# Editing a nanobody against an Alistipes DUF4625 protein

The target is a DUF4625 domain-containing protein from Alistipes, possibly a single domain of it.

Target sequence: MKKWFLFLIFIACAIPSCELKEVGPEQTTFPVITDEGATIEDGGRVSSVQKVYVQANISNQYGAFYAQVKYDVKWTDKNGVEHTEQKSTNAYYFKATSDTVFYEAIIPAQKAGSTVYWLIVVTNENGLSSVTEAQQYSVYAI

Starting nanobody, numbered sequentially along the chain: EVQLVESGGGVVQPGGSLRLSCVASRITKGSEFMAWYRQTPGNQRDWLATISRTGTTFYADSVKGRFTVSRDNAKNTVYLQMNSLRPEDTALYYCRDEKNKYWGQGTLVTVSS

All structures and binding effects here are model predictions, so experiments might show something different.

## The binder's three CDR loops

Problem: How does Thr54Tyr/Phe58Asp/Tyr59Val, in CDR2, compare with the starting design?

Solution: Predicted binding is weaker, with no reliable placement. Binder Phe58 lies against target Lys70, Tyr71, Tyr117, Trp118 and Leu119, a largely hydrophobic patch that probably suits aspartate poorly. The accompanying edits may also contribute.

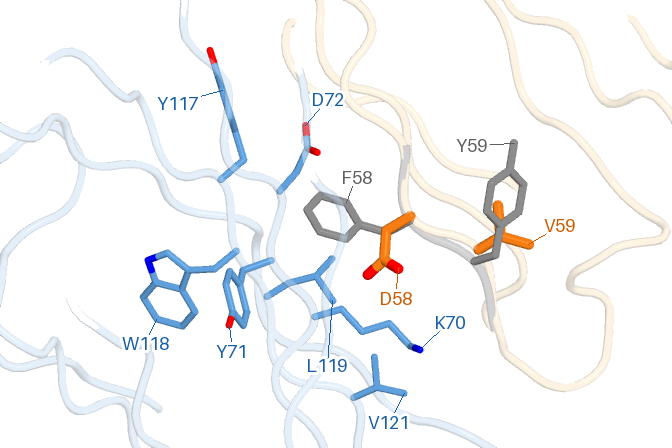
Phe58Asp/Tyr59Val overlaid on the parent pose near target Lys70, Tyr117 and Leu119, with old side chains gray, new ones orange and target residues blue. Here and below, any dashes link polar atoms that lie close in one sampled model; a bond that most other predictions lack is treated as absent in the text.

Problem: What does Lys99Asn do in CDR3?

Solution: This design scores below the parent sequence, and its position is uncertain. Binder Lys99 only grazes target Glu133, so contacts explain little, though its positive charge may help near that acid.

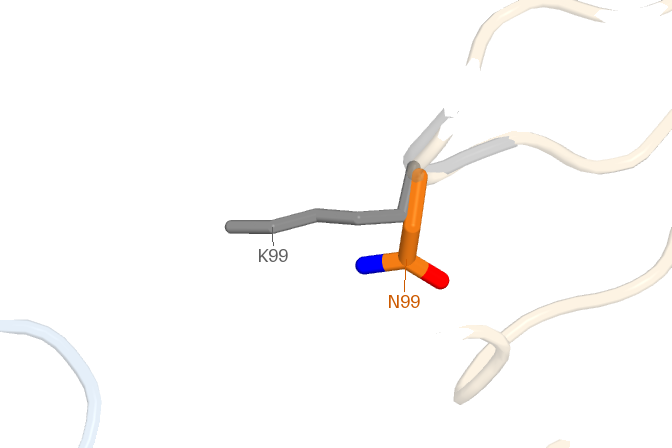
Lys99Asn on the parent pose, with no target residue close enough to draw.

Problem: What follows from Phe33Tyr in CDR1?

Solution: Predicted binding weakens, leaving no dependable pose. The binder's ring rests on target Ala134, where an added hydroxyl may lack room.

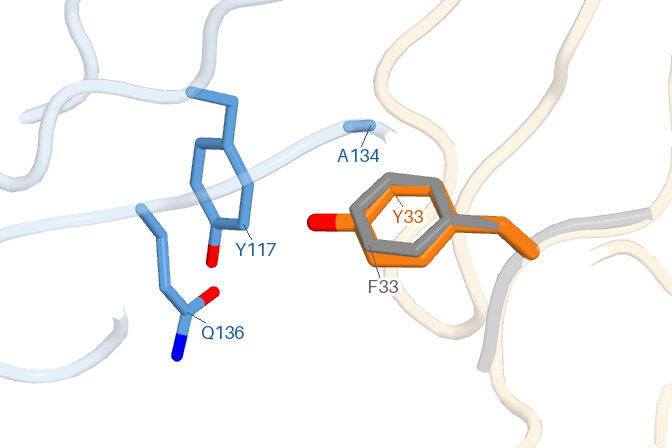
Phe33Tyr on the parent pose, near target Tyr117, Ala134 and Gln136.

Problem: How does Phe33Leu/Thr56Trp/Phe58Tyr fare?

Solution: It scores below the parent sequence and cannot be placed reliably. Binder Thr56 hydrogen-bonds to target Asp72 and Lys74, which bulky tryptophan may disrupt, although no edit is isolated.

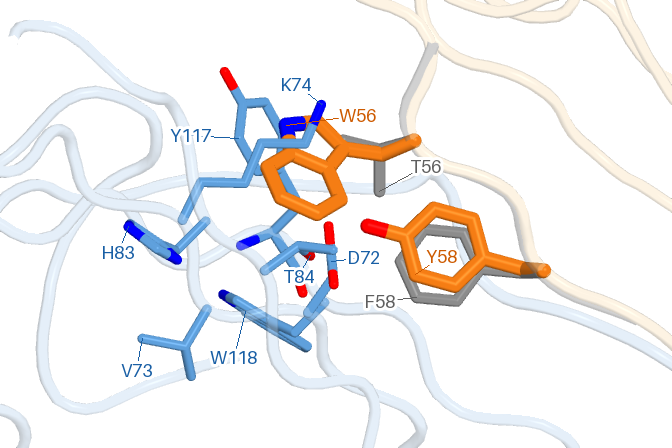
Thr56Trp/Phe58Tyr on the parent pose, near target Asp72, Lys74 and Tyr117.

Problem: What is the effect of Thr57Lys in CDR2?

Solution: Predicted binding is much stronger, and this becomes the parent sequence. Either residue hydrogen-bonds to target Gln86 through its own backbone, so the contacts do not explain the gain.

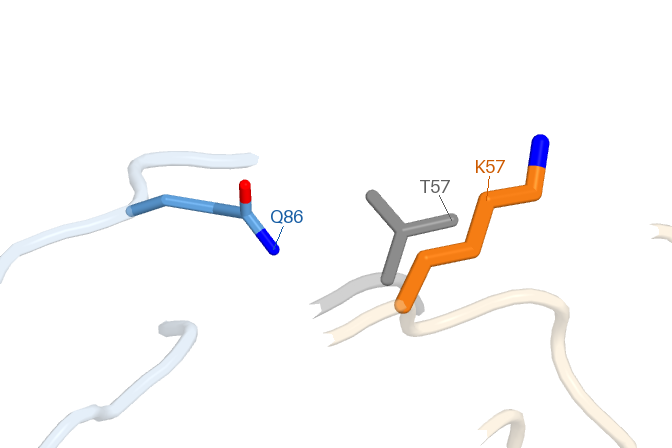
Thr57Lys beside target Gln86.

Problem: What happens with Phe33Ser/Ser52Ala/Thr54Ser?

Solution: The design scores far above the parent sequence, and all three edits carry forward. Binder Phe33, by now touching target Tyr117, Ala134 and Gln135, gives way to a serine that meets Glu133 and Ala134 and hydrogen-bonds to the latter's backbone. Binder Ala52 leaves target Tyr117, while Ser54 touches it without threonine's hydrogen bond.

The pose shifts. In the binder's framework, Tyr37 gains contact with target Ser130 and a hydrogen bond to the Val131 backbone, and Arg45 replaces Asp46 against target Phe30. Binder Thr56 loses its hydrogen bond to target Asp72, and Lys99 its salt bridge to target Asp42. Smaller side chains may let the nanobody settle better, but the credit is shared.

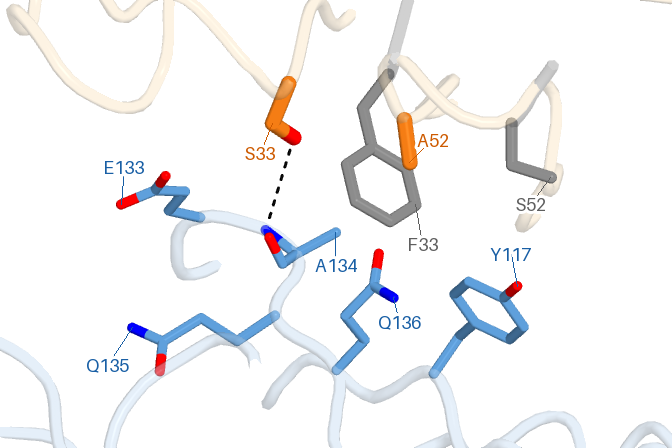
Phe33Ser/Ser52Ala near target Tyr117, Glu133 and Ala134.

## The Tyr117 strand and the Glu133 loop of the target

Problem: How does Phe58His/Lys99Gly compare?

Solution: Predicted binding is far weaker, with no trustworthy pose. Histidine offers a smaller, more polar ring to the target patch around Leu119, and glycine removes the side chain touching target Glu133. Either could be costly.

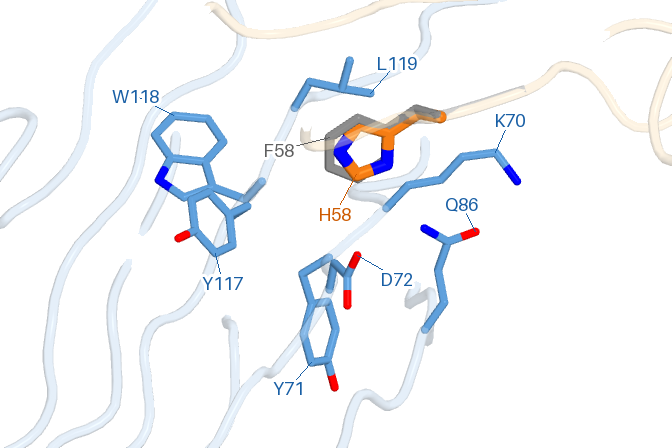
Phe58His on the parent pose, near target Lys70, Tyr117 and Leu119.

Problem: What about Thr50Phe/Thr56Phe in CDR2?

Solution: This pair scores far below the parent sequence, without a clear placement. Binder Thr50 already touches target Leu119, and Thr56 meets Asp72 and Tyr117, so the rings may crowd occupied space.

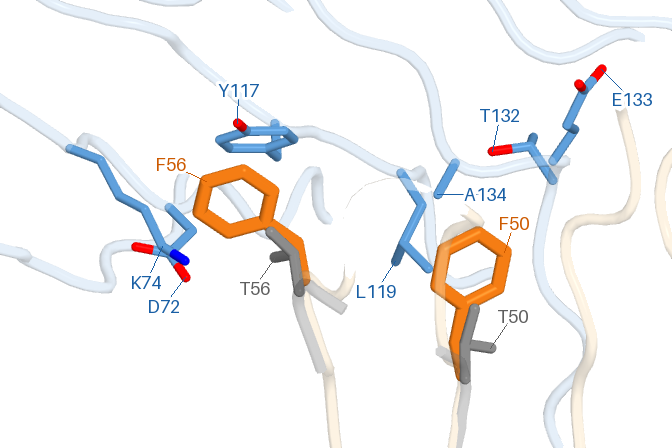
Thr50Phe/Thr56Phe on the parent pose, near target Asp72, Tyr117 and Leu119.

Problem: What does Ser33Pro/Ser54Val/Glu98Tyr change?

Solution: Much weaker binding is predicted, and the pose is unresolved. Proline lacks the hydrogen-bond donors serine can offer the target's Ala134 backbone. Valine adds branching beside target Tyr117, and tyrosine adds bulk by Val131 and Glu133. Their effects cannot be separated.

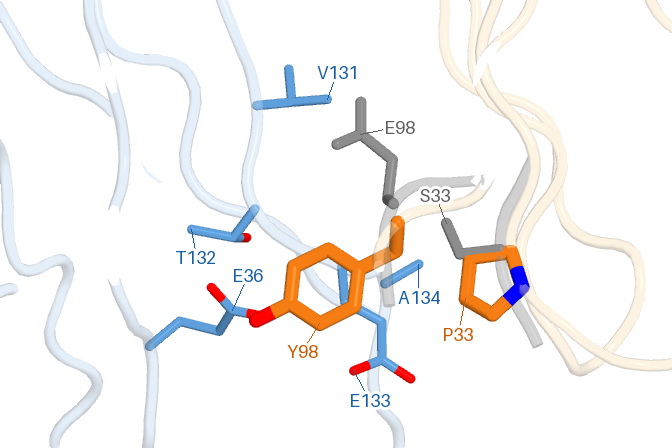
Ser33Pro/Glu98Tyr on the parent pose, near target Val131, Glu133 and Ala134.

Problem: Where does Thr56Met/Phe58Asp/Glu98Pro stand?

Solution: It scores well below the parent sequence, with no credible placement. Aspartate again brings charge to the target's Leu119 patch. Methionine lengthens the side chain beside target Asp72, and proline may distort CDR3.

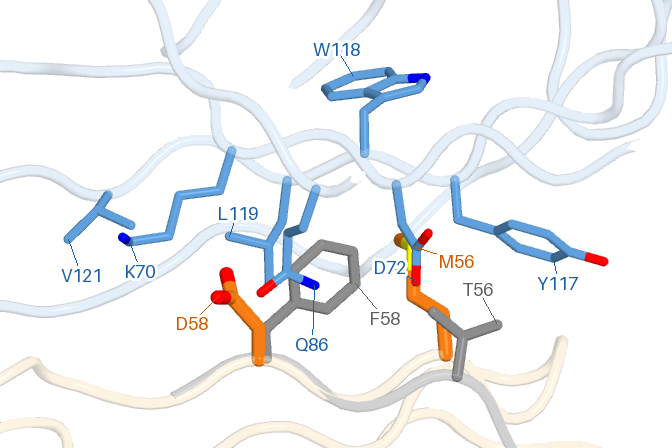
Thr56Met/Phe58Asp on the parent pose, near target Asp72, Tyr117 and Leu119.

Problem: How does Ser33Gly/Thr56His/Phe58Thr perform?

Solution: Predicted binding is far weaker and the pose uncertain. Glycine removes the hydroxyl by target Ala134, histidine adds bulk by Asp72, and threonine probably covers too little of Tyr117 and Leu119. Any could contribute.

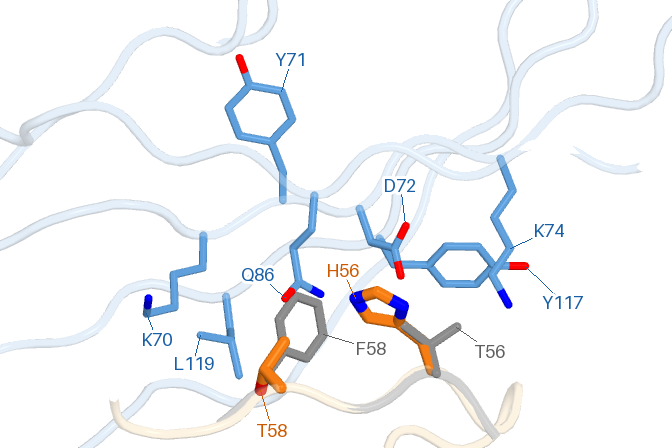
Thr56His/Phe58Thr on the parent pose, near target Asp72, Tyr117 and Leu119.

Problem: What does Glu98Gln do alone in CDR3?

Solution: The design scores far below the parent sequence. Binder Glu98 rests against target Val131 and Glu133, whereas glutamine hydrogen-bonds to the Val131 backbone. Elsewhere, binder Ser33 loses its packing with target Ala134, and Trp103 with target Phe30. Glutamate may help position the surrounding interface, though simple charge pairing is no explanation, since Glu133 is also acidic.

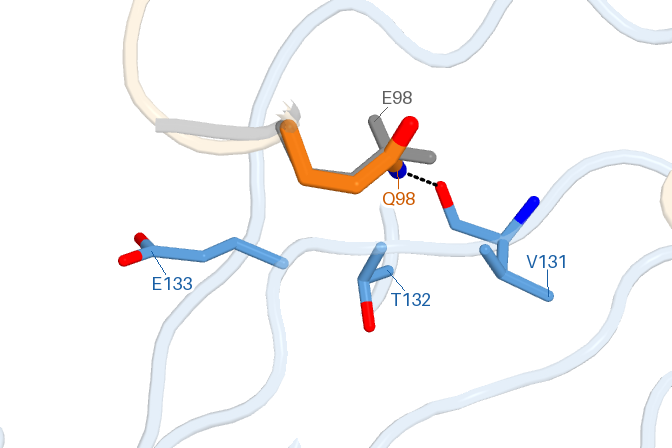
Glu98Gln near target Val131, Thr132 and Glu133, with the parent overlaid on the new pose.

Problem: What comes of Ser54Arg/Thr56Tyr/Phe58His?

Solution: Predicted binding becomes much weaker, with no settled pose. All three binder positions touch target Tyr117. Enlarging the first two while shrinking the third plausibly spoils the fit around that ring.

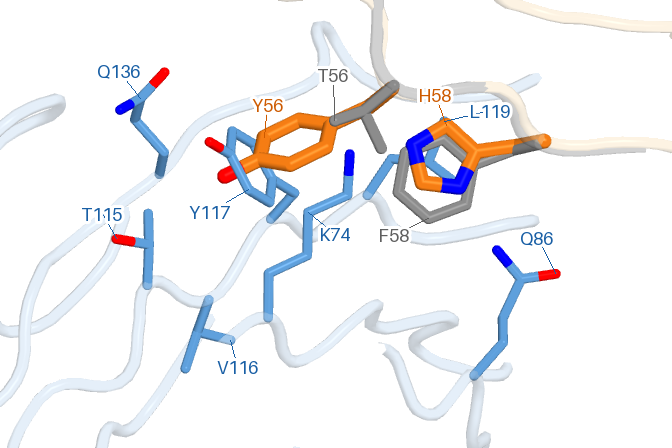
Thr56Tyr/Phe58His on the parent pose, near target Lys74, Tyr117 and Leu119.

Problem: How does Thr50Phe/Thr56Ile/Phe58Leu compare?

Solution: It scores far below the parent sequence, and its placement is doubtful. Although all the replacements are hydrophobic, phenylalanine may crowd target Leu119, isoleucine offers Asp72 no hydroxyl, and leucine lacks a broad, flat face.

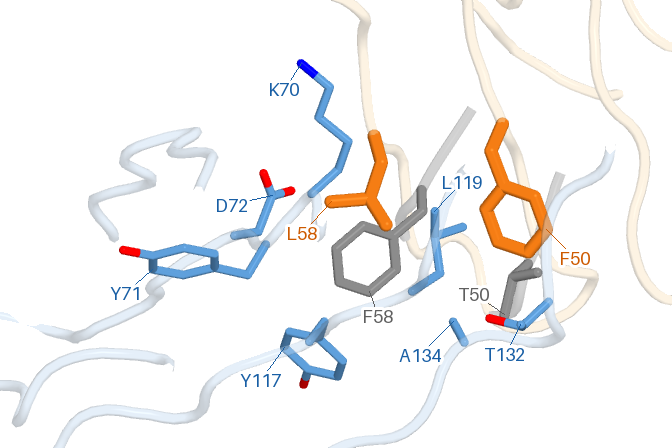
Thr50Phe/Phe58Leu near target Lys70, Tyr117 and Leu119.

Problem: What is the result of Ser54Phe/Glu98Leu?

Solution: The prediction is for far weaker binding, without a reliable pose. Phenylalanine may be too large beside target Tyr117, but losing binder Glu98 could be enough, as Glu98Gln suggests.

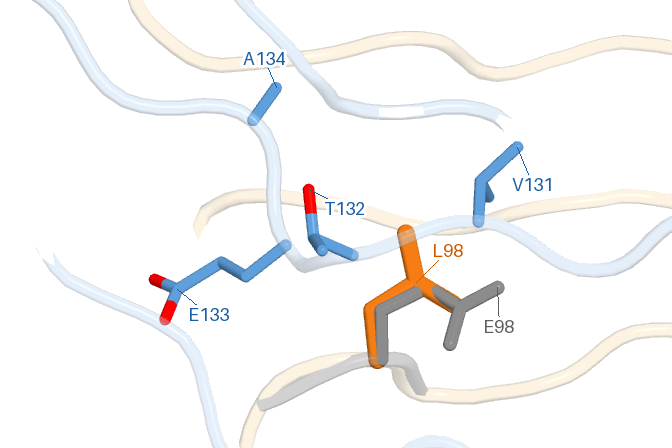
Glu98Leu on the parent pose, near target Val131 and Glu133.

## CDR2 and the Lys70–Lys74 strand of the target

Problem: What happens with Phe58Trp/Tyr59Asp?

Solution: Predicted binding is stronger, and both edits join the parent sequence. Binder Trp58 keeps target Lys70, Tyr117, Trp118 and Leu119, gives up Tyr71 and Asp72, and reaches Ala134. Binder Tyr59 only brushes target Lys70, and aspartate makes no lasting contact.

Binder Asn43 gains a backbone hydrogen bond to target Thr29, while the Lys57 bond to target Gln86 and the Asp61 salt bridge to target Lys70 disappear. The larger ring plausibly suits this broad patch, but neither edit is tested alone.

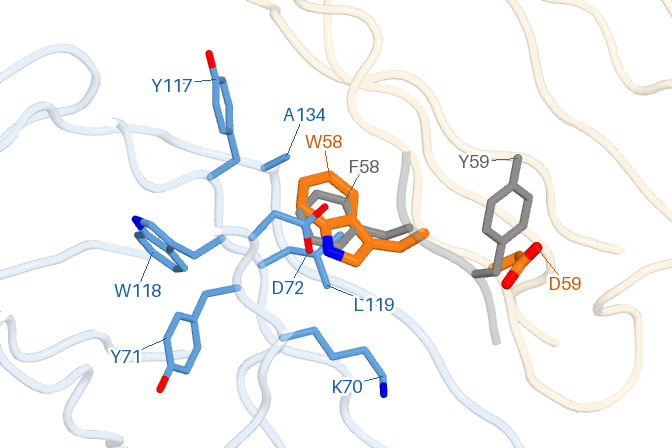
Phe58Trp/Tyr59Asp near target Lys70, Tyr117, Leu119 and Ala134.

Problem: How does Ser54Asn/Thr56Ser/Glu98Asp fare?

Solution: This design scores far below the parent sequence. Binder Asn54 adds contact with target Lys74, Ser56 switches its hydrogen bond from Lys74 to Asp72, and the shorter Asp98 keeps Glu133 but loses Val131. The pose shifts: binder Gln44 meets target Phe30, but Tyr37 loses Ser130 and Val131, and Asn43 loses Thr29. Even conservative edits, combined, seem able to unseat the framework.

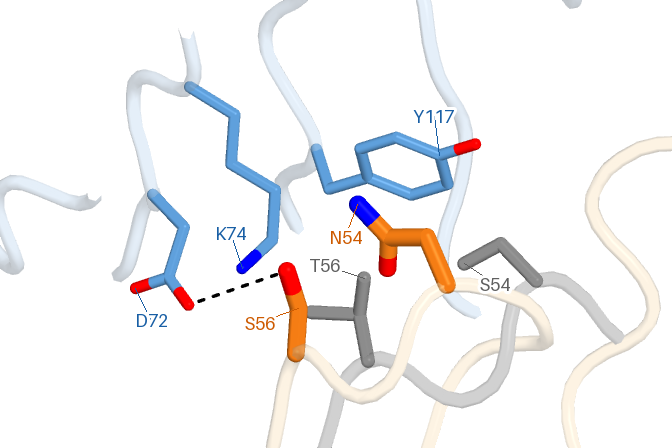
Ser54Asn/Thr56Ser near target Asp72, Lys74 and Tyr117.

## What this target wants from a binder

The best design carries Phe33Ser/Ser52Ala/Thr54Ser/Thr57Lys/Phe58Trp/Tyr59Asp. It scores far above the starting design, with a confidently predicted interface.

Final sequence: EVQLVESGGGVVQPGGSLRLSCVASRITKGSESMAWYRQTPGNQRDWLATIARSGTKWDADSVKGRFTVSRDNAKNTVYLQMNSLRPEDTALYYCRDEKNKYWGQGTLVTVSS

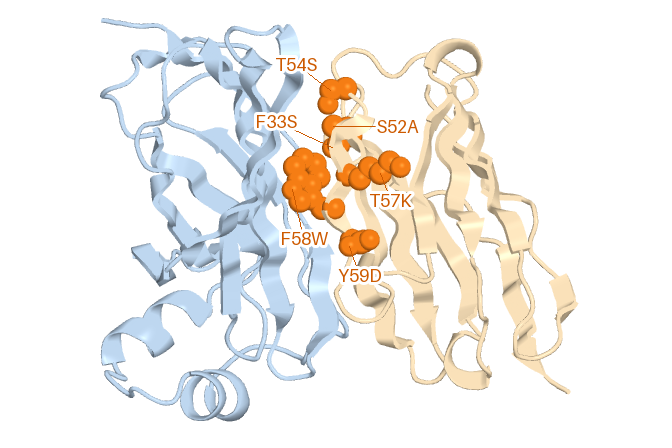
The final complex, with the target pale blue, the binder pale orange and the changed side chains as orange spheres.

The predictions favor a large hydrophobic ring at binder position 58, over target Lys70 and Tyr117–Leu119. Around it they favor compact side chains: Thr50 against target Leu119, Ser54 against Tyr117, Thr56 by Asp72 and Lys74, Ser33 bonding to the Ala134 backbone, and alanine at 52. These preferences rest mostly on combined edits.

Single edits support lysine at 57, for unclear reasons, along with Glu98 against target Val131 and Glu133, and Lys99 beside Glu133.

The unedited framework also carries the modelled interface. Binder Tyr37, Asp46 and Trp47 hydrogen-bond to the backbone of the target's Ser129–Val131 strand, while Arg45 and Trp103 meet target Phe30. In CDR3, Lys101 forms a salt bridge with target Glu36.

The predictions argue against bulk at 50, 54 or 56, smaller or charged residues at 58, and replacing Glu98, even with a close relative.